Interviewer: Which surface of the target, a bacterial retroviral-type aspartyl protease, does this minibinder cover?

The target sequence is: MGTFHVKFTIRNPANPERSLHLEGLVDSGAHFTQVPMTLLEQIGLIPFGTRRVQYADGTVISKPVASAEIQIGDEVTPTVILCGGPSDLILLGAFTLEGLNLGVDPVRKTLVPLIAPQA

The starting binder is: SEPEELVENAMKLLDELFEVGNYKFVRIVIDFAMEEVEEDDEYSPELVKKLKKHIKKIKRKLKKQ

Structure prediction before any mutation:
């Protein structure tokens, strides 16, 4: 069980000056990054599609998605964000962390760099 | 969100991203939107055609960059 919080910047990819500094939960069970819609609206992000997500009880629902740029340290990646409701947690998902070249050390509860290939 | 609104938002987003030169994100939105309309039957044939027409225009512009 490797849950912990990480600070990150989320930016509007069409207007990068519109950004927020957020703190998100890194959870090994989350594939998609999720941010409450009210926060996304603050930086001009709007839904442009949906994704089906499955909960532990087997329920499947469609959630709206937006597109954002996420930065942690010097690493930046484009990512698709699930638009959460007002009570949903801010989650940093595995797909976003992979795009940032970051892995999870669940024992130390930290993000660690992935080793880049050397030609 | 209604399918019509999502398609309008996708087309607007593609235009905005292309205008500012964020072509990596243009590709990401194209790929996402195409997968969505092919897998989700809530999008009418008219909406799918509208989105695909817009995507063709954007792809043509990308080839000229």
């Amino acid at each position: 069980m490797g849950t912990f919080h990480v600070k990150f910047t989320i930016r509007n990819p069409a207007n990068p000056e519109r950004s927020l500094h957020l703190e998100g939960l890194v959870d090994s069970g989350a594939h998609f990054t999720q941010v409450p819609m009210t926060l996304l609206e603050q930086i001009g992000l709007i839904p442009f599609g949906t994704r089906r997500v499955q909960y532990a009880d087997g329920t499947v629902i469609s959630k709206p998605v937006a597109s954002a740029e996420i930065q942690i340290g010097d690493e930046v990646t484009p990512t698709v964000i699930l638009c959460g409701g007002p009570s949903d947690l801010i989650l940093l998902g595995a797909f976003t962390l992979e795009g940032l070249n970051l892995g999870v050390d669940p024992v130390r509860k930290t993000l660690v760099p992935l080793i880049a290939p050397q030609a | 969100s209604e399918p019509e609104e999502l398609v309008e938002n996708a087309m607007k987003l593609l235009d905005e991203l292309f205008e500012v030169g964020n072509y990596k994100f243009v590709r990401i939105v194209i790929d996402f939107a195409m997968e969505e309309v092919e897998e989700d039957d809530e999008y009418s044939p008219e909406l799918v055609k509208k989105l695909k027409k817009h995507i063709k225009k954007i792809k043509r512009k990308l080839k000229k960059q």

Designer: It covers a patch of strands and loops. The binder's L6, N9, A10, L13, V29 and F32 gather around target F48. Its first two helices also reach target P13, A14 and P78 on one side, and T50 and R51 on the other. All structures and outcomes here are computed, not measured. Each design is compared with the template, the best design so far.

Interviewer: Should N to V at binder position 9 be avoided?

Designer: Yes, predicted binding drops sharply. Valine still touches target I46 and F48, but lacks the amide that hydrogen-bonds to the backbone of P47, probably an important anchor.

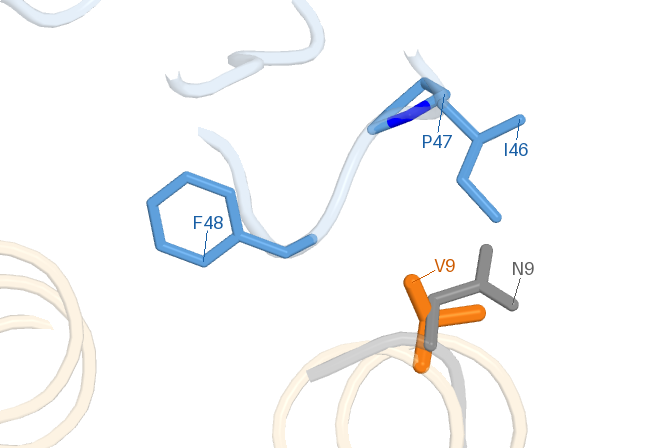
N to V at position 9 near target I46, P47 and F48, with the old side chain gray, the new one orange and target residues blue. These views use one predicted model apiece and draw its polar contacts as dashes; the text goes by what most predictions agree on, which may be fewer bonds.

Interviewer: Would N to L at position 9, with K to A at 24, outcompete the template?

Designer: No, it would plausibly lose badly. No reliable pose emerges. Leucine cannot make the bond to target P47, and alanine shortens a side chain that rests on P78, so either could be responsible.

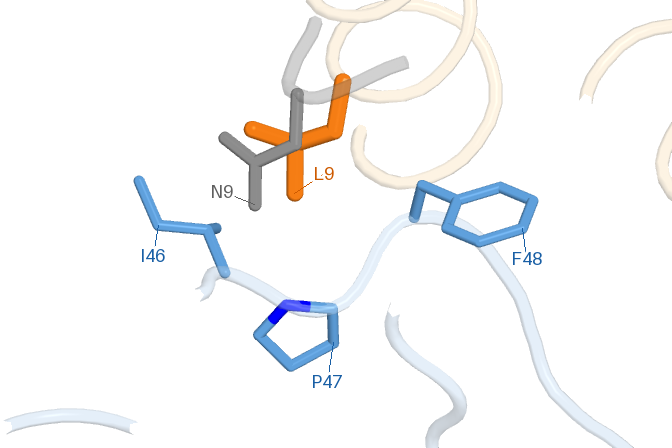
N to L at position 9, beside target I46, P47 and F48.

Interviewer: Does F to L at position 25, with I to L at 28, gain or lose affinity?

Designer: It gains predicted affinity and becomes the template. L25 keeps target P13, S67 and P78 but leaves A68 and E69, and binder N22 now hydrogen-bonds to E69. Position 28 moves from target P78 to T79, V80 and F95. Less bulk at 25 may let the helix settle differently, though the substitutions aren't separated.

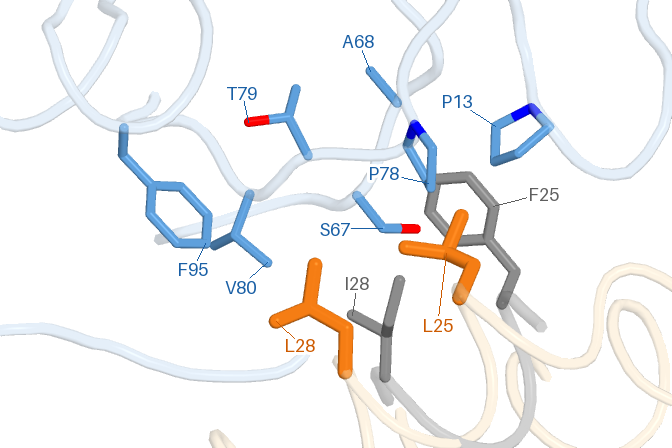
F to L at 25 and I to L at 28, near target P13, P78, V80 and F95.

Interviewer: Should A to V at position 10 be avoided?

Designer: Yes, modelled binding falls steeply. Valine still meets target F48, but the binder shifts, pulling L6 off target P47 and G49, and N9 off I46. There seems to be little room for a branched side chain.

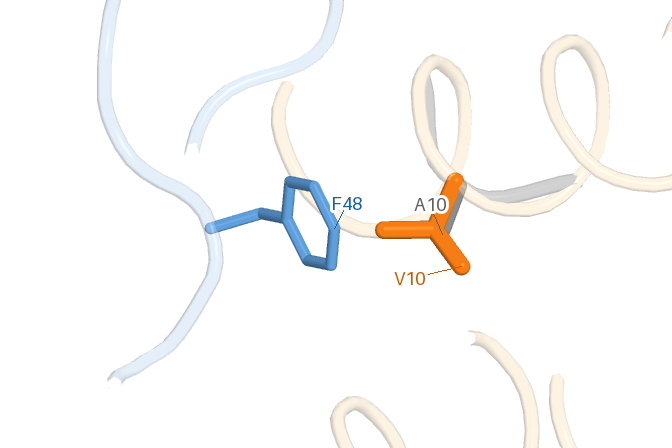
A to V at 10 beside target F48, with the old binder overlaid on the new pose.

Interviewer: Would L to F at position 6 outcompete the template?

Designer: No, it is expected to fall far behind. Leucine lies against target P47, F48 and G49, whereas phenylalanine yields no dependable pose. The ring may be too bulky so near the target's backbone.

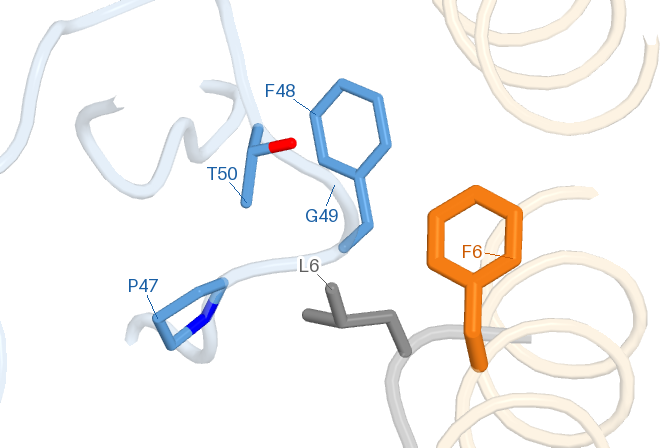
L to F at 6, near target P47, F48 and G49.

Interviewer: What happens to affinity with L to V at position 25 and V to A at 29?

Designer: The prediction is a large loss, with the pose left uncertain. Both side chains shrink, one facing target P13, S67 and P78, the other F48. Thinner packing around F48 is one possible cause.

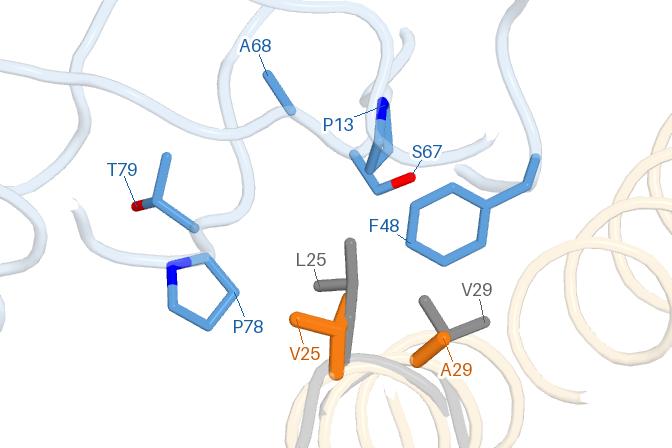
L to V at 25 and V to A at 29, placed on the earlier pose near target P13, F48 and P78.

Interviewer: Should we avoid L to Q at position 25 with E to Q at 35?

Designer: Yes, computed binding is much weaker. Q25 leaves target P13 and hydrogen-bonds to T79 and the backbone of V80 and F95, while neutral Q35 loses the salt bridge to R51. The new bonds apparently don't compensate.

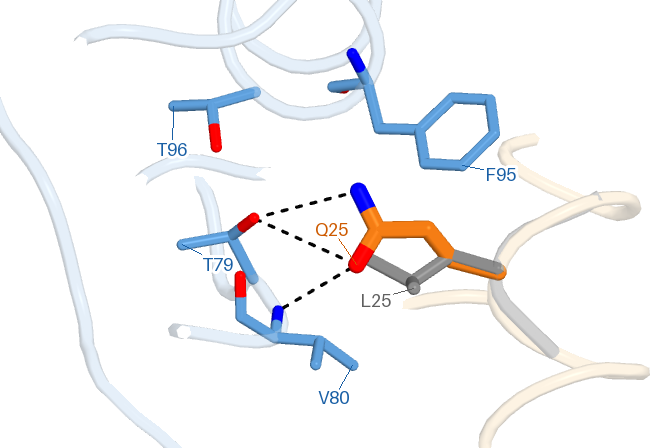
L to Q at 25 near target T79, V80 and F95, with the old binder overlaid on the new pose.

Interviewer: Would K to R at position 59 outcompete the template?

Designer: Plausibly not; they look evenly matched, so the template stays. Neither residue, on the third helix, makes lasting contact with the target.

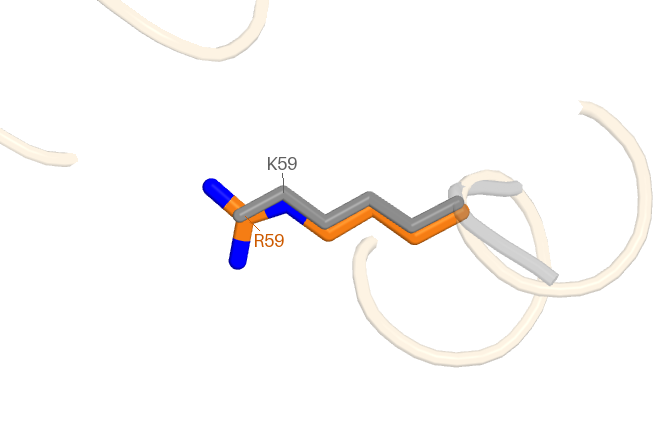
K to R at 59, with no target residue close enough to draw.

Interviewer: Does L to A at position 28 gain or lose affinity?

Designer: It gains in the model, and is carried forward. Alanine gives up target T79, V80 and F95, but binder F32 regains V65, and binder E36 forms a salt bridge with R51. Removing bulk may seat the second helix better.

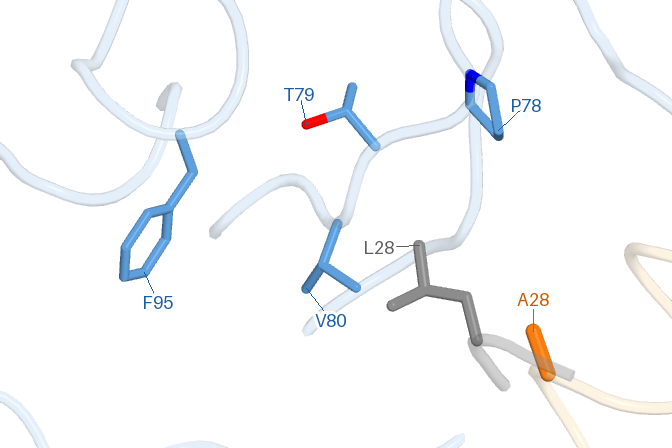
L to A at 28, near target T79, V80 and F95.

Interviewer: Should E to Y at position 16 be avoided?

Designer: Yes, predicted binding drops heavily. Glutamate only grazes target A14, and with tyrosine the binder finds no convincing placement. The ring might crowd that loop, but the contacts don't settle it.

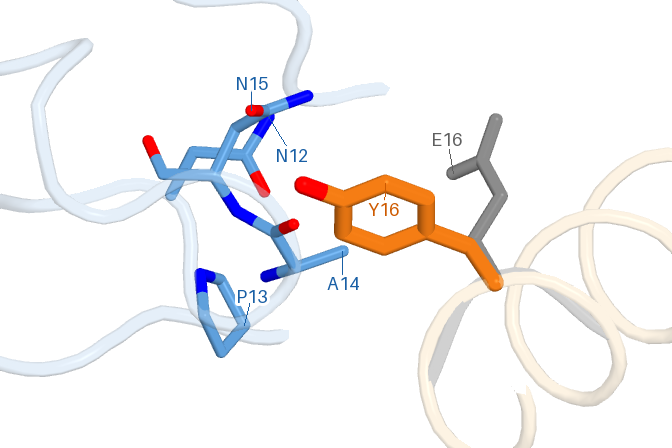
E to Y at 16, placed on the earlier pose near target P13, A14 and N15.

Interviewer: Would L to E at position 6, N to H at 9 and E to A at 16 together outcompete the template?

Designer: No, they would plausibly lose by a wide margin. The binder sits differently: E6 keeps only target F48, H9 loses the bond to P47, and A16 lands on P78. The first helix's original grip appears undone.

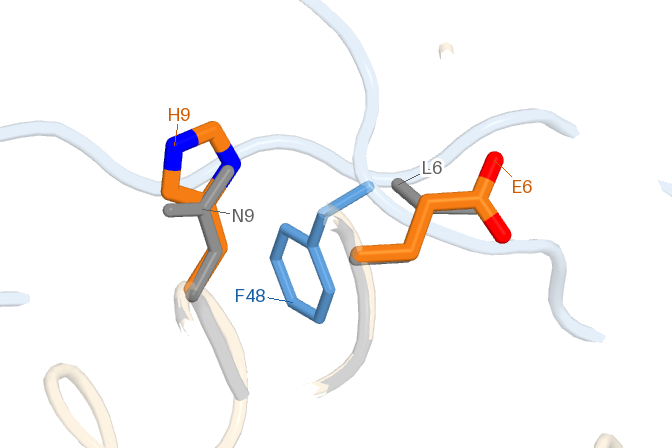
L to E at 6 and N to H at 9 near target F48, with the old binder overlaid on the new pose.

Interviewer: How does F to I at position 32 affect affinity?

Designer: It loses a great deal of predicted affinity. Phenylalanine spans target F48, G49, R51, V65 and V80, while isoleucine misses G49 and V65. A flat ring seems to fill this site better.

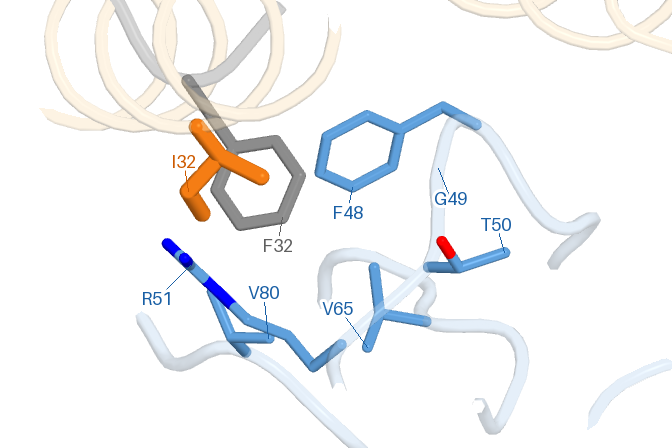
F to I at 32, among target F48, R51, V65 and V80.

Interviewer: Should we avoid L to I at position 25 with F to V at 32?

Designer: Yes, modelled binding is far weaker. I25 adds target E69 and P78, but V32 retains only F48. Underfilling the phenylalanine site is the likelier cause.

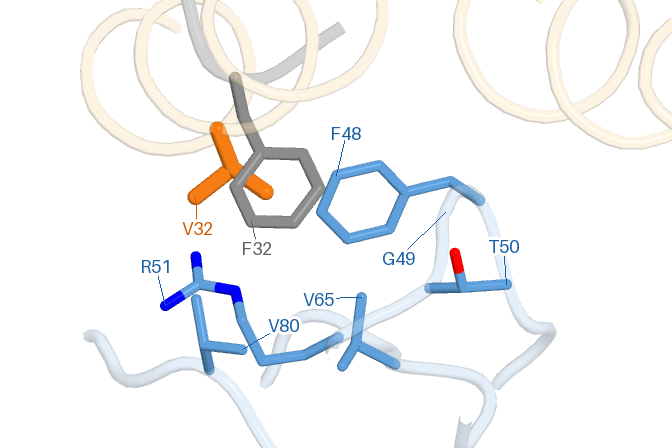
F to V at 32, among target F48, R51, V65 and V80.

Interviewer: Would L to F at position 6, V to I at 20 and E to M at 36 outcompete the template?

Designer: No, that design is expected to trail badly, and its pose is unresolved. F6 already fares poorly alone. I20 adds bulk by target A14, and methionine cannot reproduce glutamate's bonds to T50 and R51.

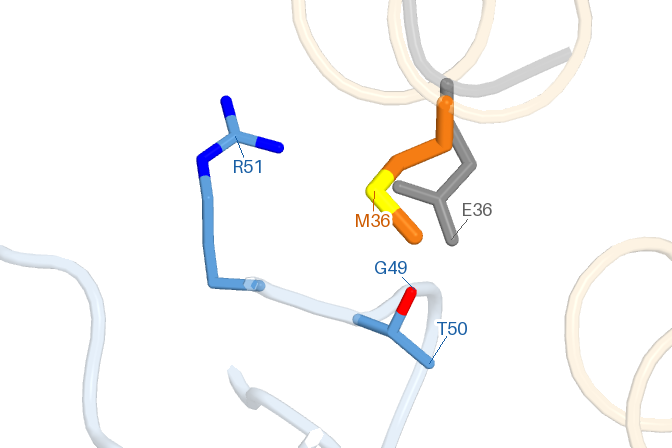
E to M at 36, placed on the earlier pose near target G49, T50 and R51.

Interviewer: Does F to N at position 32, with E to A at 39, gain or lose affinity?

Designer: It loses heavily in the prediction. N32 touches target F48 and hydrogen-bonds to R51 but abandons G49, V65 and V80, and binder E36 loses its salt bridge. Position 39 has no stable target contact either way, which points toward the missing ring.

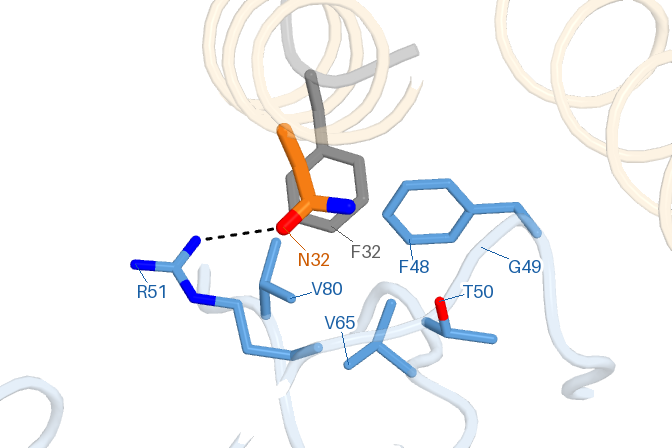
F to N at 32, among target F48, R51, V65 and V80.

Interviewer: Should we avoid N to L at position 9 with F to Y at 32?

Designer: Yes, computed binding falls sharply, with no trustworthy pose. Leucine again forfeits the bond to target P47, so we can't tell whether tyrosine's hydroxyl is tolerated near V65 and V80.

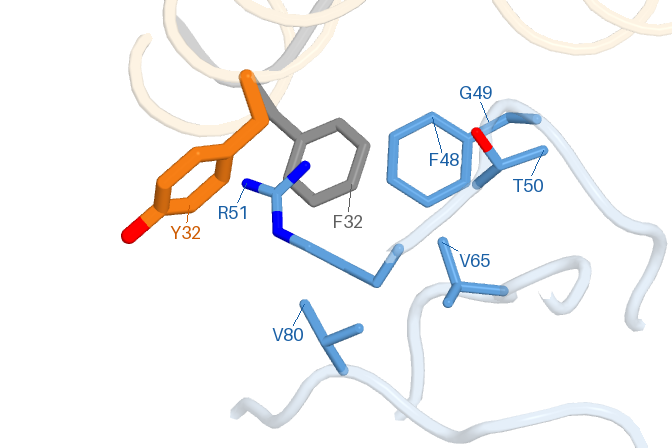
F to Y at 32, placed on the earlier pose near target F48, V65 and V80.

Interviewer: Would E to K at position 36 outcompete the template?

Designer: No, it would plausibly lose by far. Lysine keeps only target G49, dropping the hydrogen bonds to T50, and binder positions 35 and 36 both lose their salt bridges to R51. Its positive charge probably repels that arginine.

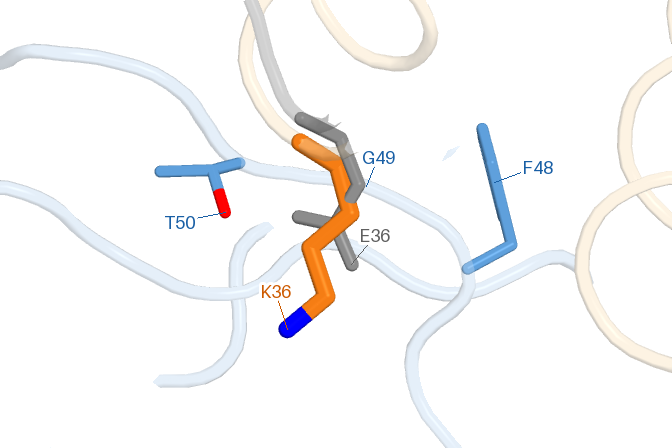
E to K at 36 near target F48, G49 and T50, with the old binder overlaid on the new pose.

Interviewer: What about affinity with L to Q at position 17, L to S at 25 and E to Q at 36?

Designer: It gains predicted affinity and becomes the template. Q17 trades target A14 for a hydrogen bond to S67, and both it and S25 touch P13. Binder N22 bonds to the P13 backbone, and K24 regains target P78. Q36 loses the salt bridge but keeps the bonds to T50, suggesting those matter more than charge. No single substitution can take the credit.

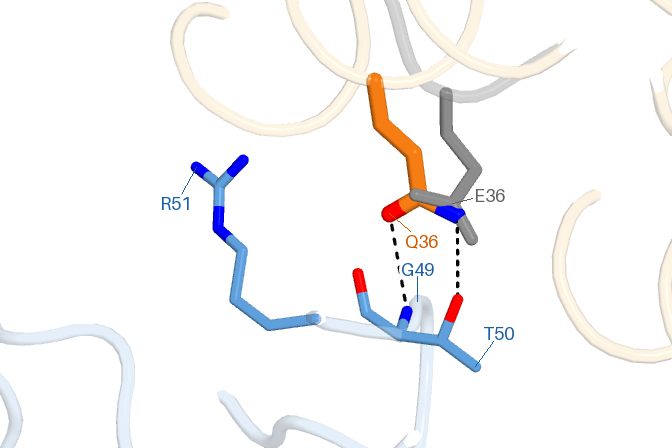
E to Q at 36, near target G49, T50 and R51.

Interviewer: Should F to W at position 32 be avoided?

Designer: Yes, predicted binding drops steeply, and no firm pose remains. The double ring is probably too large for the space among target F48, R51, V65 and V80.

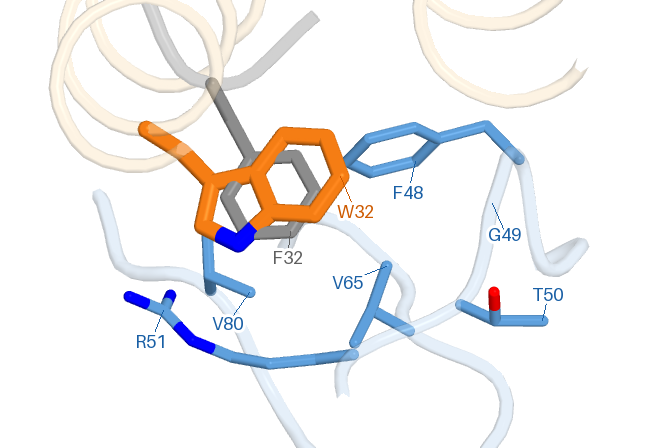
F to W at 32, among target F48, R51, V65 and V80.

Interviewer: Which design comes out best?

Designer: The one carrying Q17, S25, A28 and Q36. It is predicted to bind far better than the start, with a confidently modelled interface.

Its sequence is: SEPEELVENAMKLLDEQFEVGNYKSVRAVIDFAMEQVEEDDEYSPELVKKLKKHIKKIKRKLKKQ

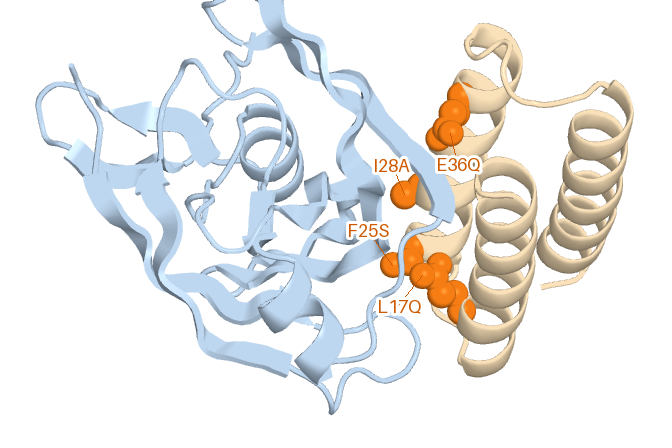
The final complex, with the target pale blue, the binder pale orange and side chains that differ from the start as orange spheres.

Interviewer: So what does this target want from a binder?

Designer: The predictions favor closely fitted hydrophobic packing around target F48, from binder L6, a small A10, L13, V29 and especially F32. They favor polar anchors on either side: N9 bonding to the backbone of target P47, and glutamine or glutamate at binder 36 bonding to T50. Toward target P13 and P78, they favor small residues at binder 25 and 28, with Q17 and N22 supplying hydrogen bonds, though S25 and Q17 are only seen together. They argue against extra bulk at binder 6, 10 and 16, giving up the amide at 9, replacing phenylalanine at 32 with anything smaller or with tryptophan, and putting lysine at 36 beside target R51.